# Editing a nanobody against an Epilithonimonas hungarica protein

The target is the Por secretion system C-terminal sorting domain-containing protein from Epilithonimonas hungarica, or possibly one domain of it.

Target sequence: MGIVALMNIKNSIKVYPNPVSAGNQYTVNITWDGPALNQIYNLQVYNGNGGYVFGYQPTNGINYTTFSLQNQLPGIFIVNFTLNTGQVISKNILKW

Starting nanobody, numbered sequentially rather than by an antibody scheme: QVQLQESGGGLVQAGGSLRLSCAASGNISSSYILGWYRQAPGKEREFVAGIYGGGTDYADSVKGRFTISRDNAKNTVYLQMNSLKPEDTAVYYCAAHRLYSFTSYWGQGTQVTVSS

Predicted starting complex, target first:
């Protein structure tokens, strides 16, 4: 998949709220629409030390997931999206 | 690289006020998300207050008593702490987070002690 197509997929993936805070019990929402729909094989979340936090493998037609960072230390987390092509796109989250 | 230096900690009686400062070396542009955290003995570090381009956030335990602010000309972040309680006793840390580079910078901390 070319660079423009990957950019379009990445831009259609939304991670919110960012920063995530106690006001929503540290709940992270991830949505993917348009170019990203049915393109994501899985996603995996890691903390700043490389520790695994959460994983999700979408089924066709599903375009969102949610999870809590309440039991994690404050800091920056990475979400790795593995596409059906095997390519990886990343998004970062700040937990207060 | 960014280095952060906290100041303004000390001993204060309950009900009192303190103002913490965090001076940054290097330019902390608007792309940095800036925050104050605290850690009491035997407890995990917890979020206190944060400031970013989209606004401010506060821990519930400090809302209405603490105010975070930023002076871009002085490259400095402040925490105004009013109506202090013994439960506010902790080492306070300043942090600067740059999401796009997966990078966080931390100060060495300043002790705040609130006596009853």
């Amino acid at each position: 998949m070319g660079i423009v197509a990957l950019m379009n997929i990445k831009n259609s993936i939304k991670v919110y709220p960012n920063p995530v805070s106690a006001g929503n019990q540290y709940t992270v929402n991830i949505t993917w629409d348009g170019p990203a729909l049915n393109q994501i094989y899985n996603l995996q979340v890691y903390n700043g030390n490389g520790g695994y936090v959460f994983g999700y493998q979408p089924t066709n037609g599903i375009n969102y997931t949610t999870f809590s960072l309440q039991n994690q230390l404050p800091g920056i987390f990475i979400v790795n999206f593995t596409l059906n092509t095997g390519q990886v796109i990343s998004k970062n989250i700040l937990k207060w | 690289q960014v280095q952060l230096q906290e100041s303004g900690g000390g001993l204060v009686q309950a009900g009192g006020s303190l103002r913490l400062s965090c001076a940054a070396s290097g330019n902390i542009s608007s792309s940095y998300i800036l925050g104050w955290y605290r850690q009491a003995p035997g407890k995990e570090r917890e979020f206190v207050a944060g400031i970013y381009g989209g606004g401010t956030d506060y821990a519930d335990s400090v809302k209405g008593r603490f105010t975070i602010s930023r002076d871009n000309a002085k490259n400095t972040v402040y925490l105004q702490m009013n109506s202090l309680k013994p439960e506010d006793t902790a080492v306070y840390y300043c942090a600067a987070h740059r999401l796009y580079s997966f990078t966080s910078y931390w100060g060495q901390g300043t002790q705040v002690t609130v006596s009853s």

All structures and changes in binding described here come from computation, not experiment.

## 1. Asp57Tyr

The predicted change in binding for Asp57Tyr is a decrease. In the starting design, our first parent, Asp57 of CDR2 lies against target Trp96 and hydrogen bonds to it. The mutant cannot be placed reliably on the target, so we can only infer that a bulky ring is a poor substitute for the short carboxylate.

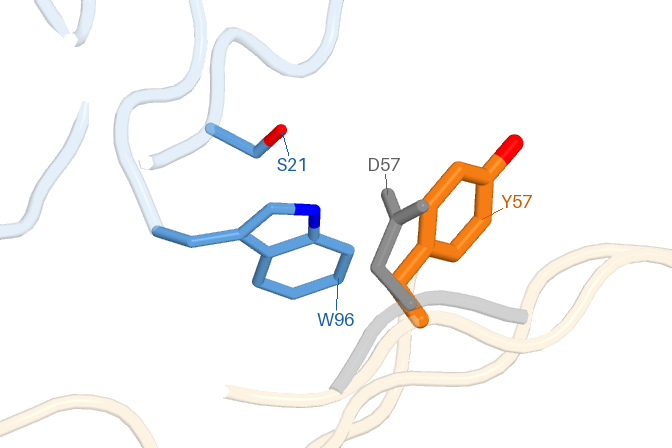
Asp57Tyr overlaid on the parent's pose, with the old side chain gray, the new one orange, and target Ser21 and Trp96 blue. Dashes in these pictures mark polar contacts in a single prediction; the text goes by what most predictions agree on, which may be fewer bonds.

## 2. His97Arg

Introduced into this binder, His97Arg is a predicted setback. His97 in CDR3 rests on target Leu94, and the mutant's binding mode is uncertain. A long, charged side chain probably makes an awkward partner for leucine, which offers nothing to offset the charge.

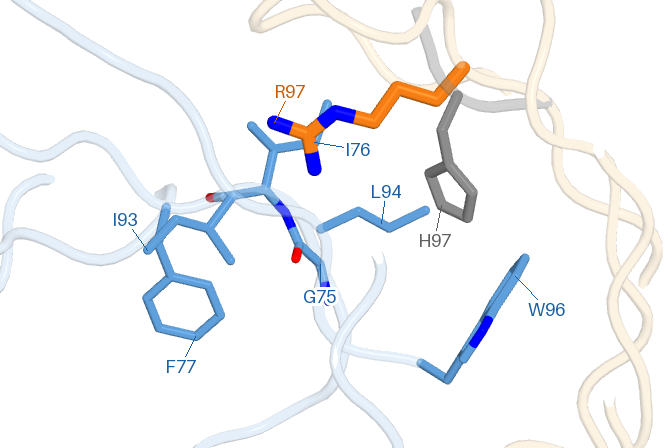
His97Arg overlaid on the parent's pose, near target Ile76, Leu94 and Trp96.

## 3. Ile33Trp

Of the parent and the Ile33Trp mutant, the better predicted binder is the parent. Its Ile33, in CDR1, nestles against target Pro19, Leu94 and Trp96. Tryptophan is also hydrophobic but may be too large for this patch, though the mutant gives no dependable structure to check.

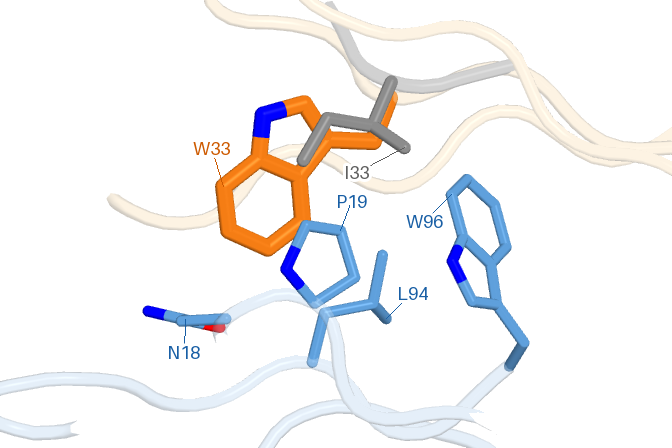
Ile33Trp beside target Pro19, Leu94 and Trp96.

## 4. Tyr52Phe

For Tyr52Phe, computed binding goes down. Tyr52 in CDR2 leans on target Pro19 and Trp96, and removing just its hydroxyl leaves the pose in doubt. The ring's extra reach or polar edge may matter, although the parent shows no hydrogen bond from it to the target.

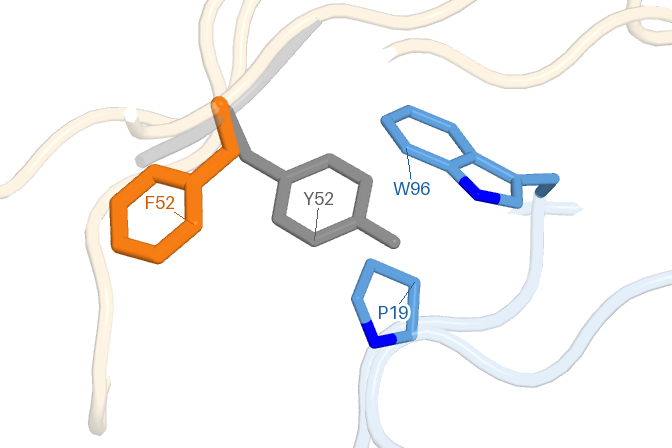
Tyr52Phe superimposed on the parent's pose, with target Pro19 and Trp96.

## 5. Gly35Arg

Placing Gly35Arg in the parent is expected to hinder binding. Gly35 in CDR1 only grazes target Trp96, and the mutant finds no convincing placement. There may be little room for a large, charged side chain where glycine has none.

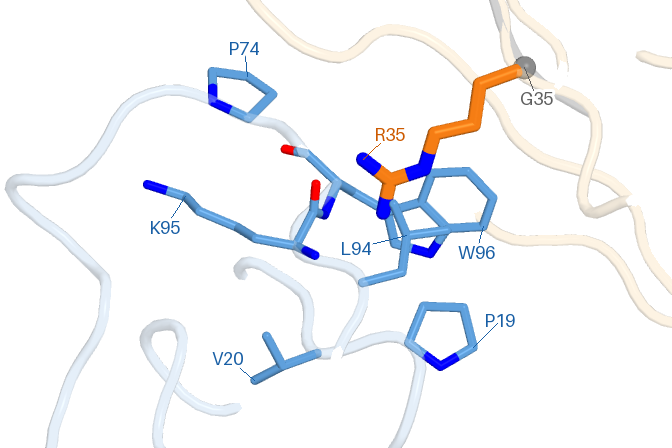
Gly35Arg overlaid on the parent's pose, near target Pro19, Leu94 and Trp96.

## 6. Ile33Leu

Between the parent and the Ile33Leu mutant, the stronger predicted binder is the mutant, by far. Leu33 meets the same target residues as isoleucine did: Pro19, Leu94 and Trp96. In CDR3, Leu99 gains packing against target Asn92 and Ile93.

Moving the side chain's branch one carbon outward preserves size and hydrophobicity, so the likely benefit is a shape that lets the neighboring loop settle closer. This mutant becomes the parent.

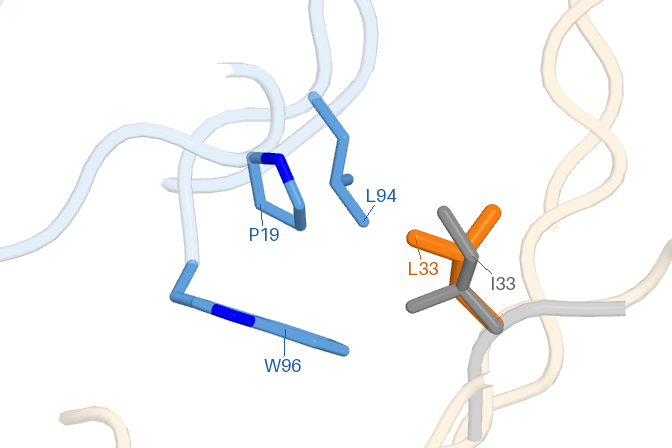
Ile33Leu with target Pro19, Leu94 and Trp96.

## 7. Tyr52His and Leu99Glu

The modelled effect of Tyr52His with Leu99Glu is a large decrease in binding. The smaller His52 keeps target Pro19 but loses Trp96. Binder Glu99 retains the backbone hydrogen bond to target Asn92 while giving up leucine's packing against Ile76, Asn92, Ile93 and Leu94. Both edits remove nonpolar contact, and either could be responsible.

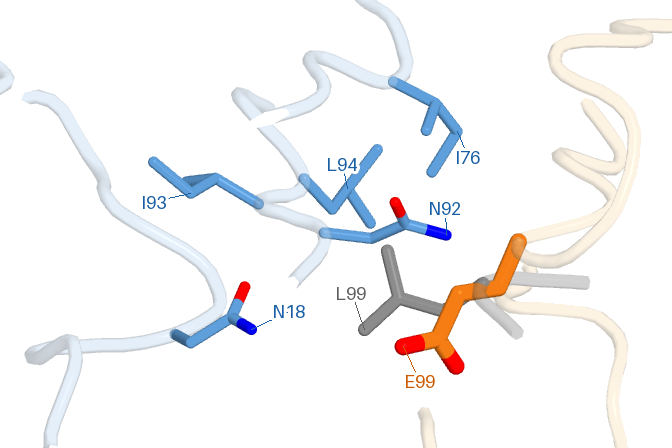
Leu99Glu with target Ile76, Asn92, Ile93 and Leu94.

## 8. Tyr52Trp and Gly53Leu

Introduced together, Tyr52Trp and Gly53Leu are a predicted improvement. Trp52 covers target Pro19 and Trp96 as tyrosine did, while binder position 53 makes no lasting contact before or after. Binder Asp57 switches its hydrogen bond from target Trp96 to Ser21.

The broader indole ring plausibly fits the target's rings better, but neither edit is tested alone. Both pass into the new parent.

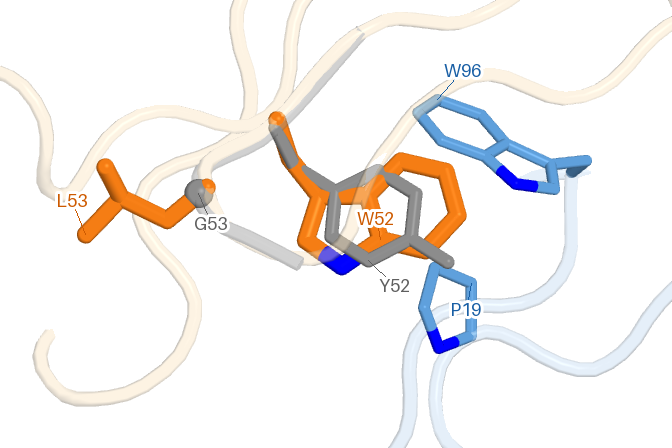
Tyr52Trp and Gly53Leu with target Pro19 and Trp96.

## 9. Leu33Arg and Asp57His

Compared with the mutant carrying Leu33Arg and Asp57His, the parent is predicted to bind far better. The mutant has no trustworthy pose. Arginine would bring charge to the patch of target Pro19, Leu94 and Trp96, and histidine might disrupt the hydrogen bond to target Ser21. Their effects cannot be separated.

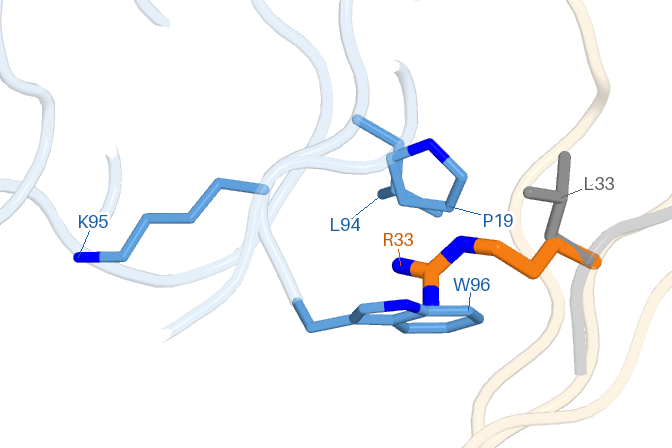
Leu33Arg superimposed on the parent's pose, near target Pro19, Leu94 and Trp96.

## 10. Leu33Ile and Leu99Val

For Leu33Ile with Leu99Val, the predicted change in binding is a decrease. Both positions keep their target partners, and binder Asp57 even regains a hydrogen bond to target Trp96, so the contacts do not explain the result. Undoing the edit from mutant 6 is a reasonable suspect, though the shorter valine may contribute.

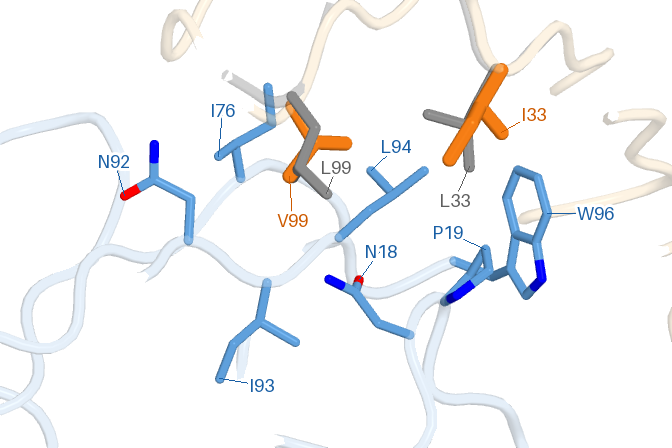
Leu33Ile and Leu99Val with target Pro19, Ile76, Asn92, Leu94 and Trp96.

## 11. Trp52Ile and Phe102Tyr

In this binder, Trp52Ile with Phe102Tyr is a major setback for predicted binding. The parent sets Trp52 against target Pro19 and Trp96, and Phe102 of CDR3 against target Gly48, Ile76, Phe77 and Ile78. The mutant's placement is unresolved. Losing a broad ring at the first patch could hurt, as could adding a hydroxyl at the second.

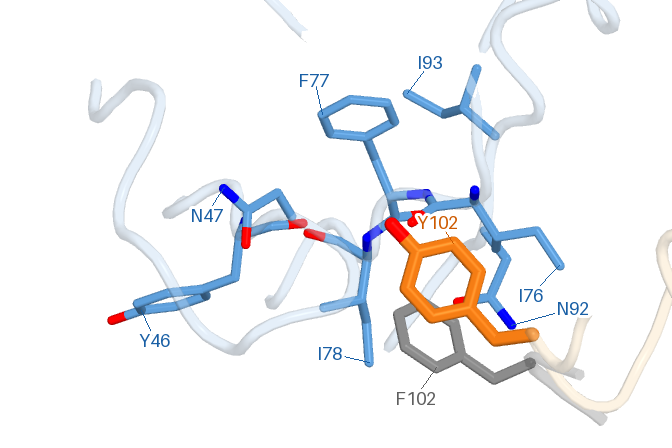
Phe102Tyr overlaid on the parent's pose, near target Ile76, Phe77 and Ile78.

## 12. Leu99Arg and Phe102Tyr

Of the parent and the mutant with Leu99Arg and Phe102Tyr, the prediction strongly favors the parent. Arg99 keeps only the backbone hydrogen bond to target Asn92. Tyr102 still touches target Gly48 and Ile76 but leaves Phe77 and Ile78. A new contact between binder Trp106 and target Pro74 apparently cannot make up for the lost hydrophobic packing.

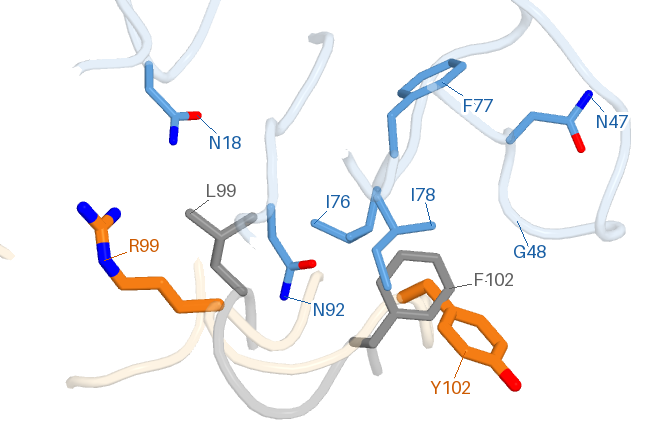
Leu99Arg and Phe102Tyr with target Gly48, Ile76, Ile78 and Asn92.

## 13. Tyr100Pro

With Tyr100Pro, computed binding falls sharply. Tyr100 in CDR3 merely brushes target Asn92, and proline has no stable contact. Its neighbor Leu99, however, loses its packing against target Ile76 and Asn92, along with its backbone hydrogen bond.

Binder Ser101 now bonds to target Asn92 through its backbone, while binder Phe102 and Glu44 reach target Asn18 and Leu73, respectively. Proline restricts the backbone and probably reshapes the loop, so even a peripheral position can disturb the interface.

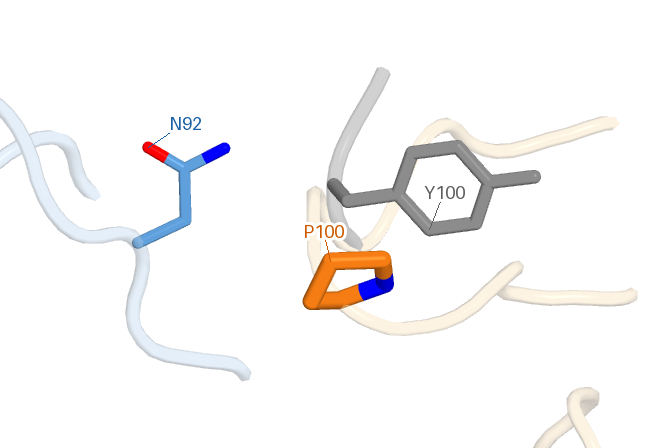
Tyr100Pro beside target Asn92.

## 14. Phe102Lys

Introduced into the parent, Phe102Lys is roughly neutral for predicted binding. Lys102 keeps target Ile76 and Ile78, drops Gly48 and Phe77, and adds Asn92. Its hydrocarbon stem may stand in for the ring, suggesting that aromaticity is optional here. The parent keeps Phe102.

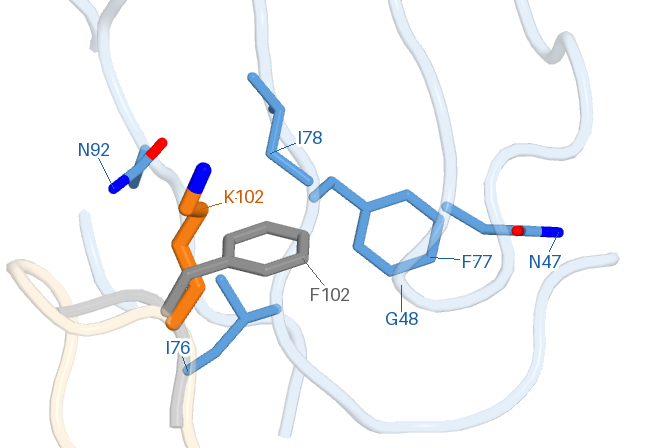
Phe102Lys with target Ile76, Ile78 and Asn92.

## 15. Asp57Gly and Phe102Tyr

Between the parent and the mutant with Asp57Gly and Phe102Tyr, the parent is much the better predicted binder. No reliable complex emerges for the mutant. Glycine removes the side chain that meets target Ser21 and Trp96, while tyrosine would add a polar group near target Ile76 and Ile78. Phe102Tyr has now accompanied three large losses, but always with a second edit that could explain them.

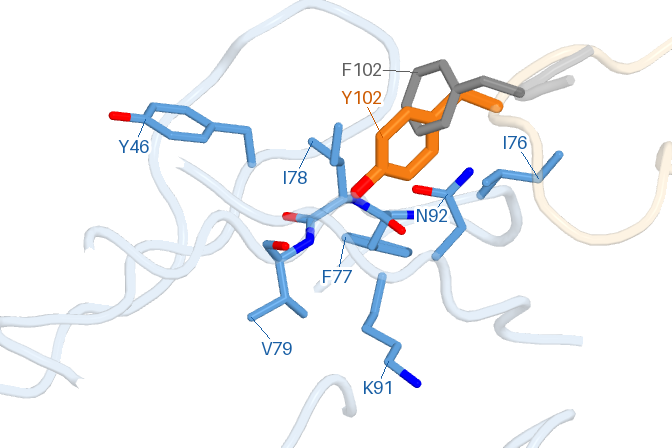
Phe102Tyr superimposed on the parent's pose, with target Ile76, Phe77 and Ile78.

## 16. Ile51Val

The predicted change in binding for Ile51Val is essentially none. Either residue at this CDR2 position makes only glancing contact with target Trp96, so trimming a carbon probably alters little at the interface. The edit is not kept.

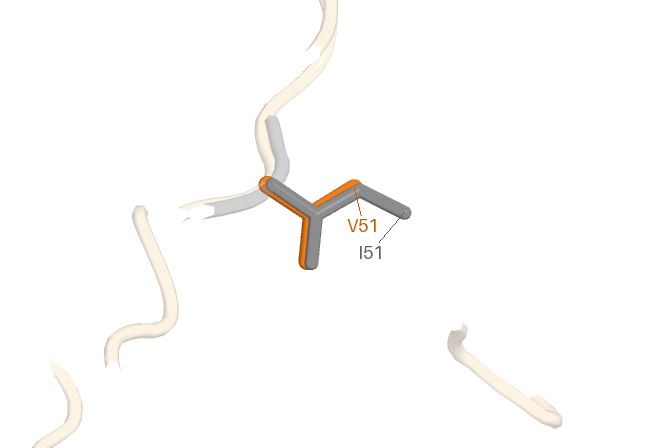
Ile51Val, with no target residue close enough to draw.

## 17. Leu99Glu

On its own, Leu99Glu is a setback for modelled binding. Glu99 holds the backbone hydrogen bond and still lies against target Ile76 and Asn92, but loses Ile93 and Leu94. Binder Phe102 also slips off target Gly48. This single edit supports what the paired edits suggested: charge seems ill suited to these largely hydrophobic target strands.

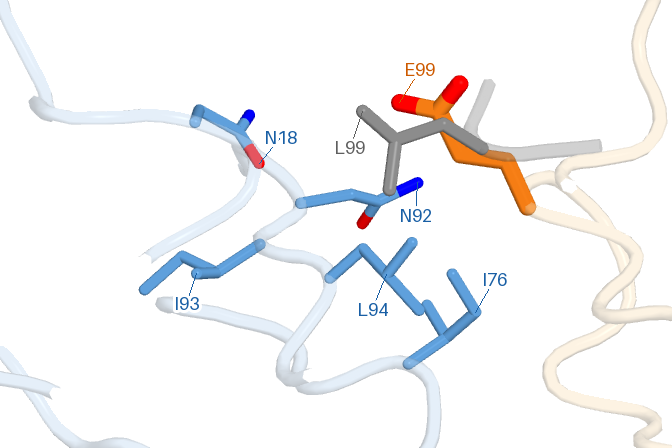
Leu99Glu beside target Ile76, Asn92, Ile93 and Leu94.

## 18. Tyr100Arg

Of the parent and the Tyr100Arg mutant, the better predicted binder is the mutant. Arginine, like tyrosine, only skims target Asn92, so the contacts offer no explanation. Unlike proline, it may preserve the loop's shape while sitting comfortably in solvent. Arg100 joins the parent.

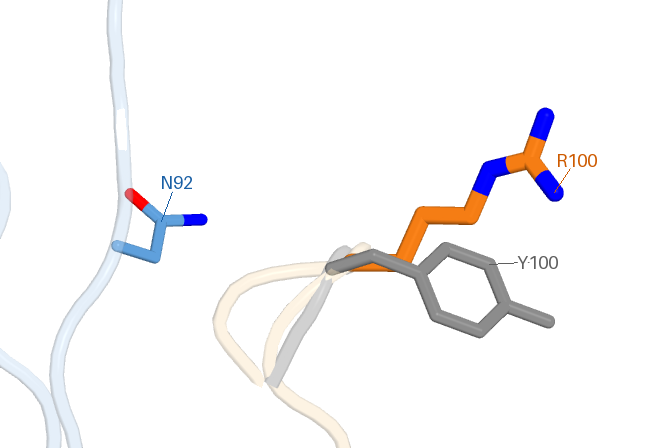
Tyr100Arg beside target Asn92.

## 19. Leu34Ile and Phe102Val

For Leu34Ile with Phe102Val, predicted binding increases. Position 34 in CDR1 stays at the fringe of target Trp96. Val102 keeps target Ile76 and Ile78 while releasing Gly48 and Phe77. A compact hydrophobic group may be enough there, but the gain could also come from Ile34 adjusting CDR1. Both edits are kept.

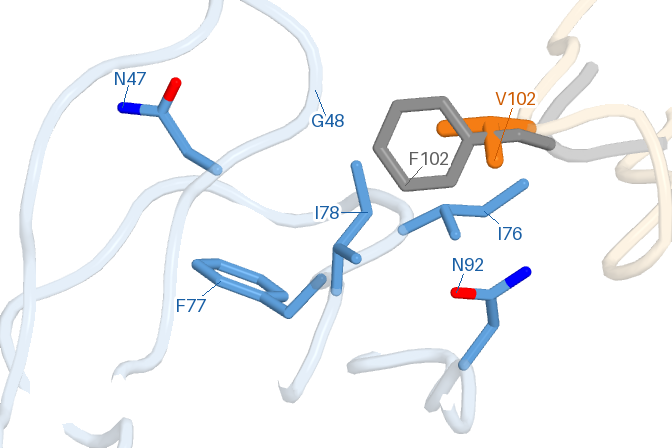
Phe102Val with target Gly48, Ile76, Phe77 and Ile78.

## The resulting design

The best design overall is mutant 19, which carries Ile33Leu, Leu34Ile, Tyr52Trp, Gly53Leu, Tyr100Arg and Phe102Val. It is predicted to bind far better than the starting nanobody, and its interface is modelled with confidence.

Final sequence: QVQLQESGGGLVQAGGSLRLSCAASGNISSSYLIGWYRQAPGKEREFVAGIWLGGTDYADSVKGRFTISRDNAKNTVYLQMNSLKPEDTAVYYCAAHRLRSVTSYWGQGTQVTVSS

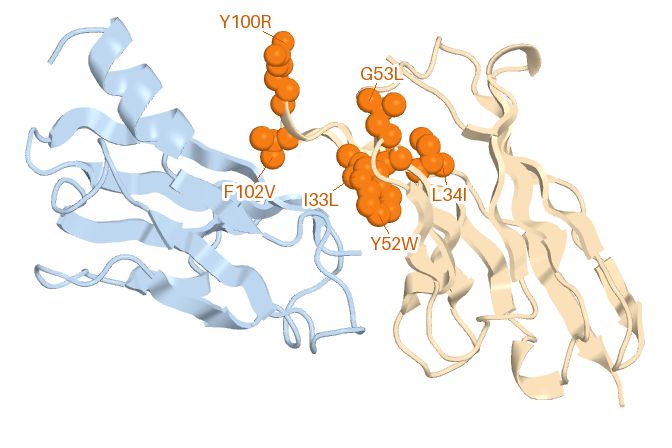
The final complex, with the target pale blue, the binder pale orange and the side chains that differ from the start as orange spheres.

## What this target wants from a binder

The predictions favor closely fitted hydrophobic contact around target Pro19, Leu94 and Trp96. At binder position 33, leucine is much preferred to isoleucine, the clearest gain from a single edit. Binder position 52 appears to suit a large aromatic with a polar group, with tryptophan faring best in the company of Leu53. Binder Asp57 hydrogen bonds to target Ser21 and binder His97 rests on target Leu94, and both are worth retaining. Framework residues Tyr37 and Phe47 also meet target Trp96, though neither is varied here.

Along the target strands bearing Ile76, Ile78 and Asn92 to Leu94, the predictions favor leucine at binder position 99, with its backbone hydrogen bond to target Asn92 intact. Binder position 102 seems to need only enough hydrocarbon to reach the two isoleucines, which phenylalanine, lysine and valine all supply. Charge is accommodated at the edge, where binder Arg100 is preferred to tyrosine.

In the binder, the predictions argue against tryptophan at 33, phenylalanine at 52, tyrosine at 57, arginine at 35 or 97, charge at 99 and proline at 100. Arginine at 33, histidine or isoleucine at 52, and tyrosine at 102 also look unfavorable, although that evidence comes only from paired edits.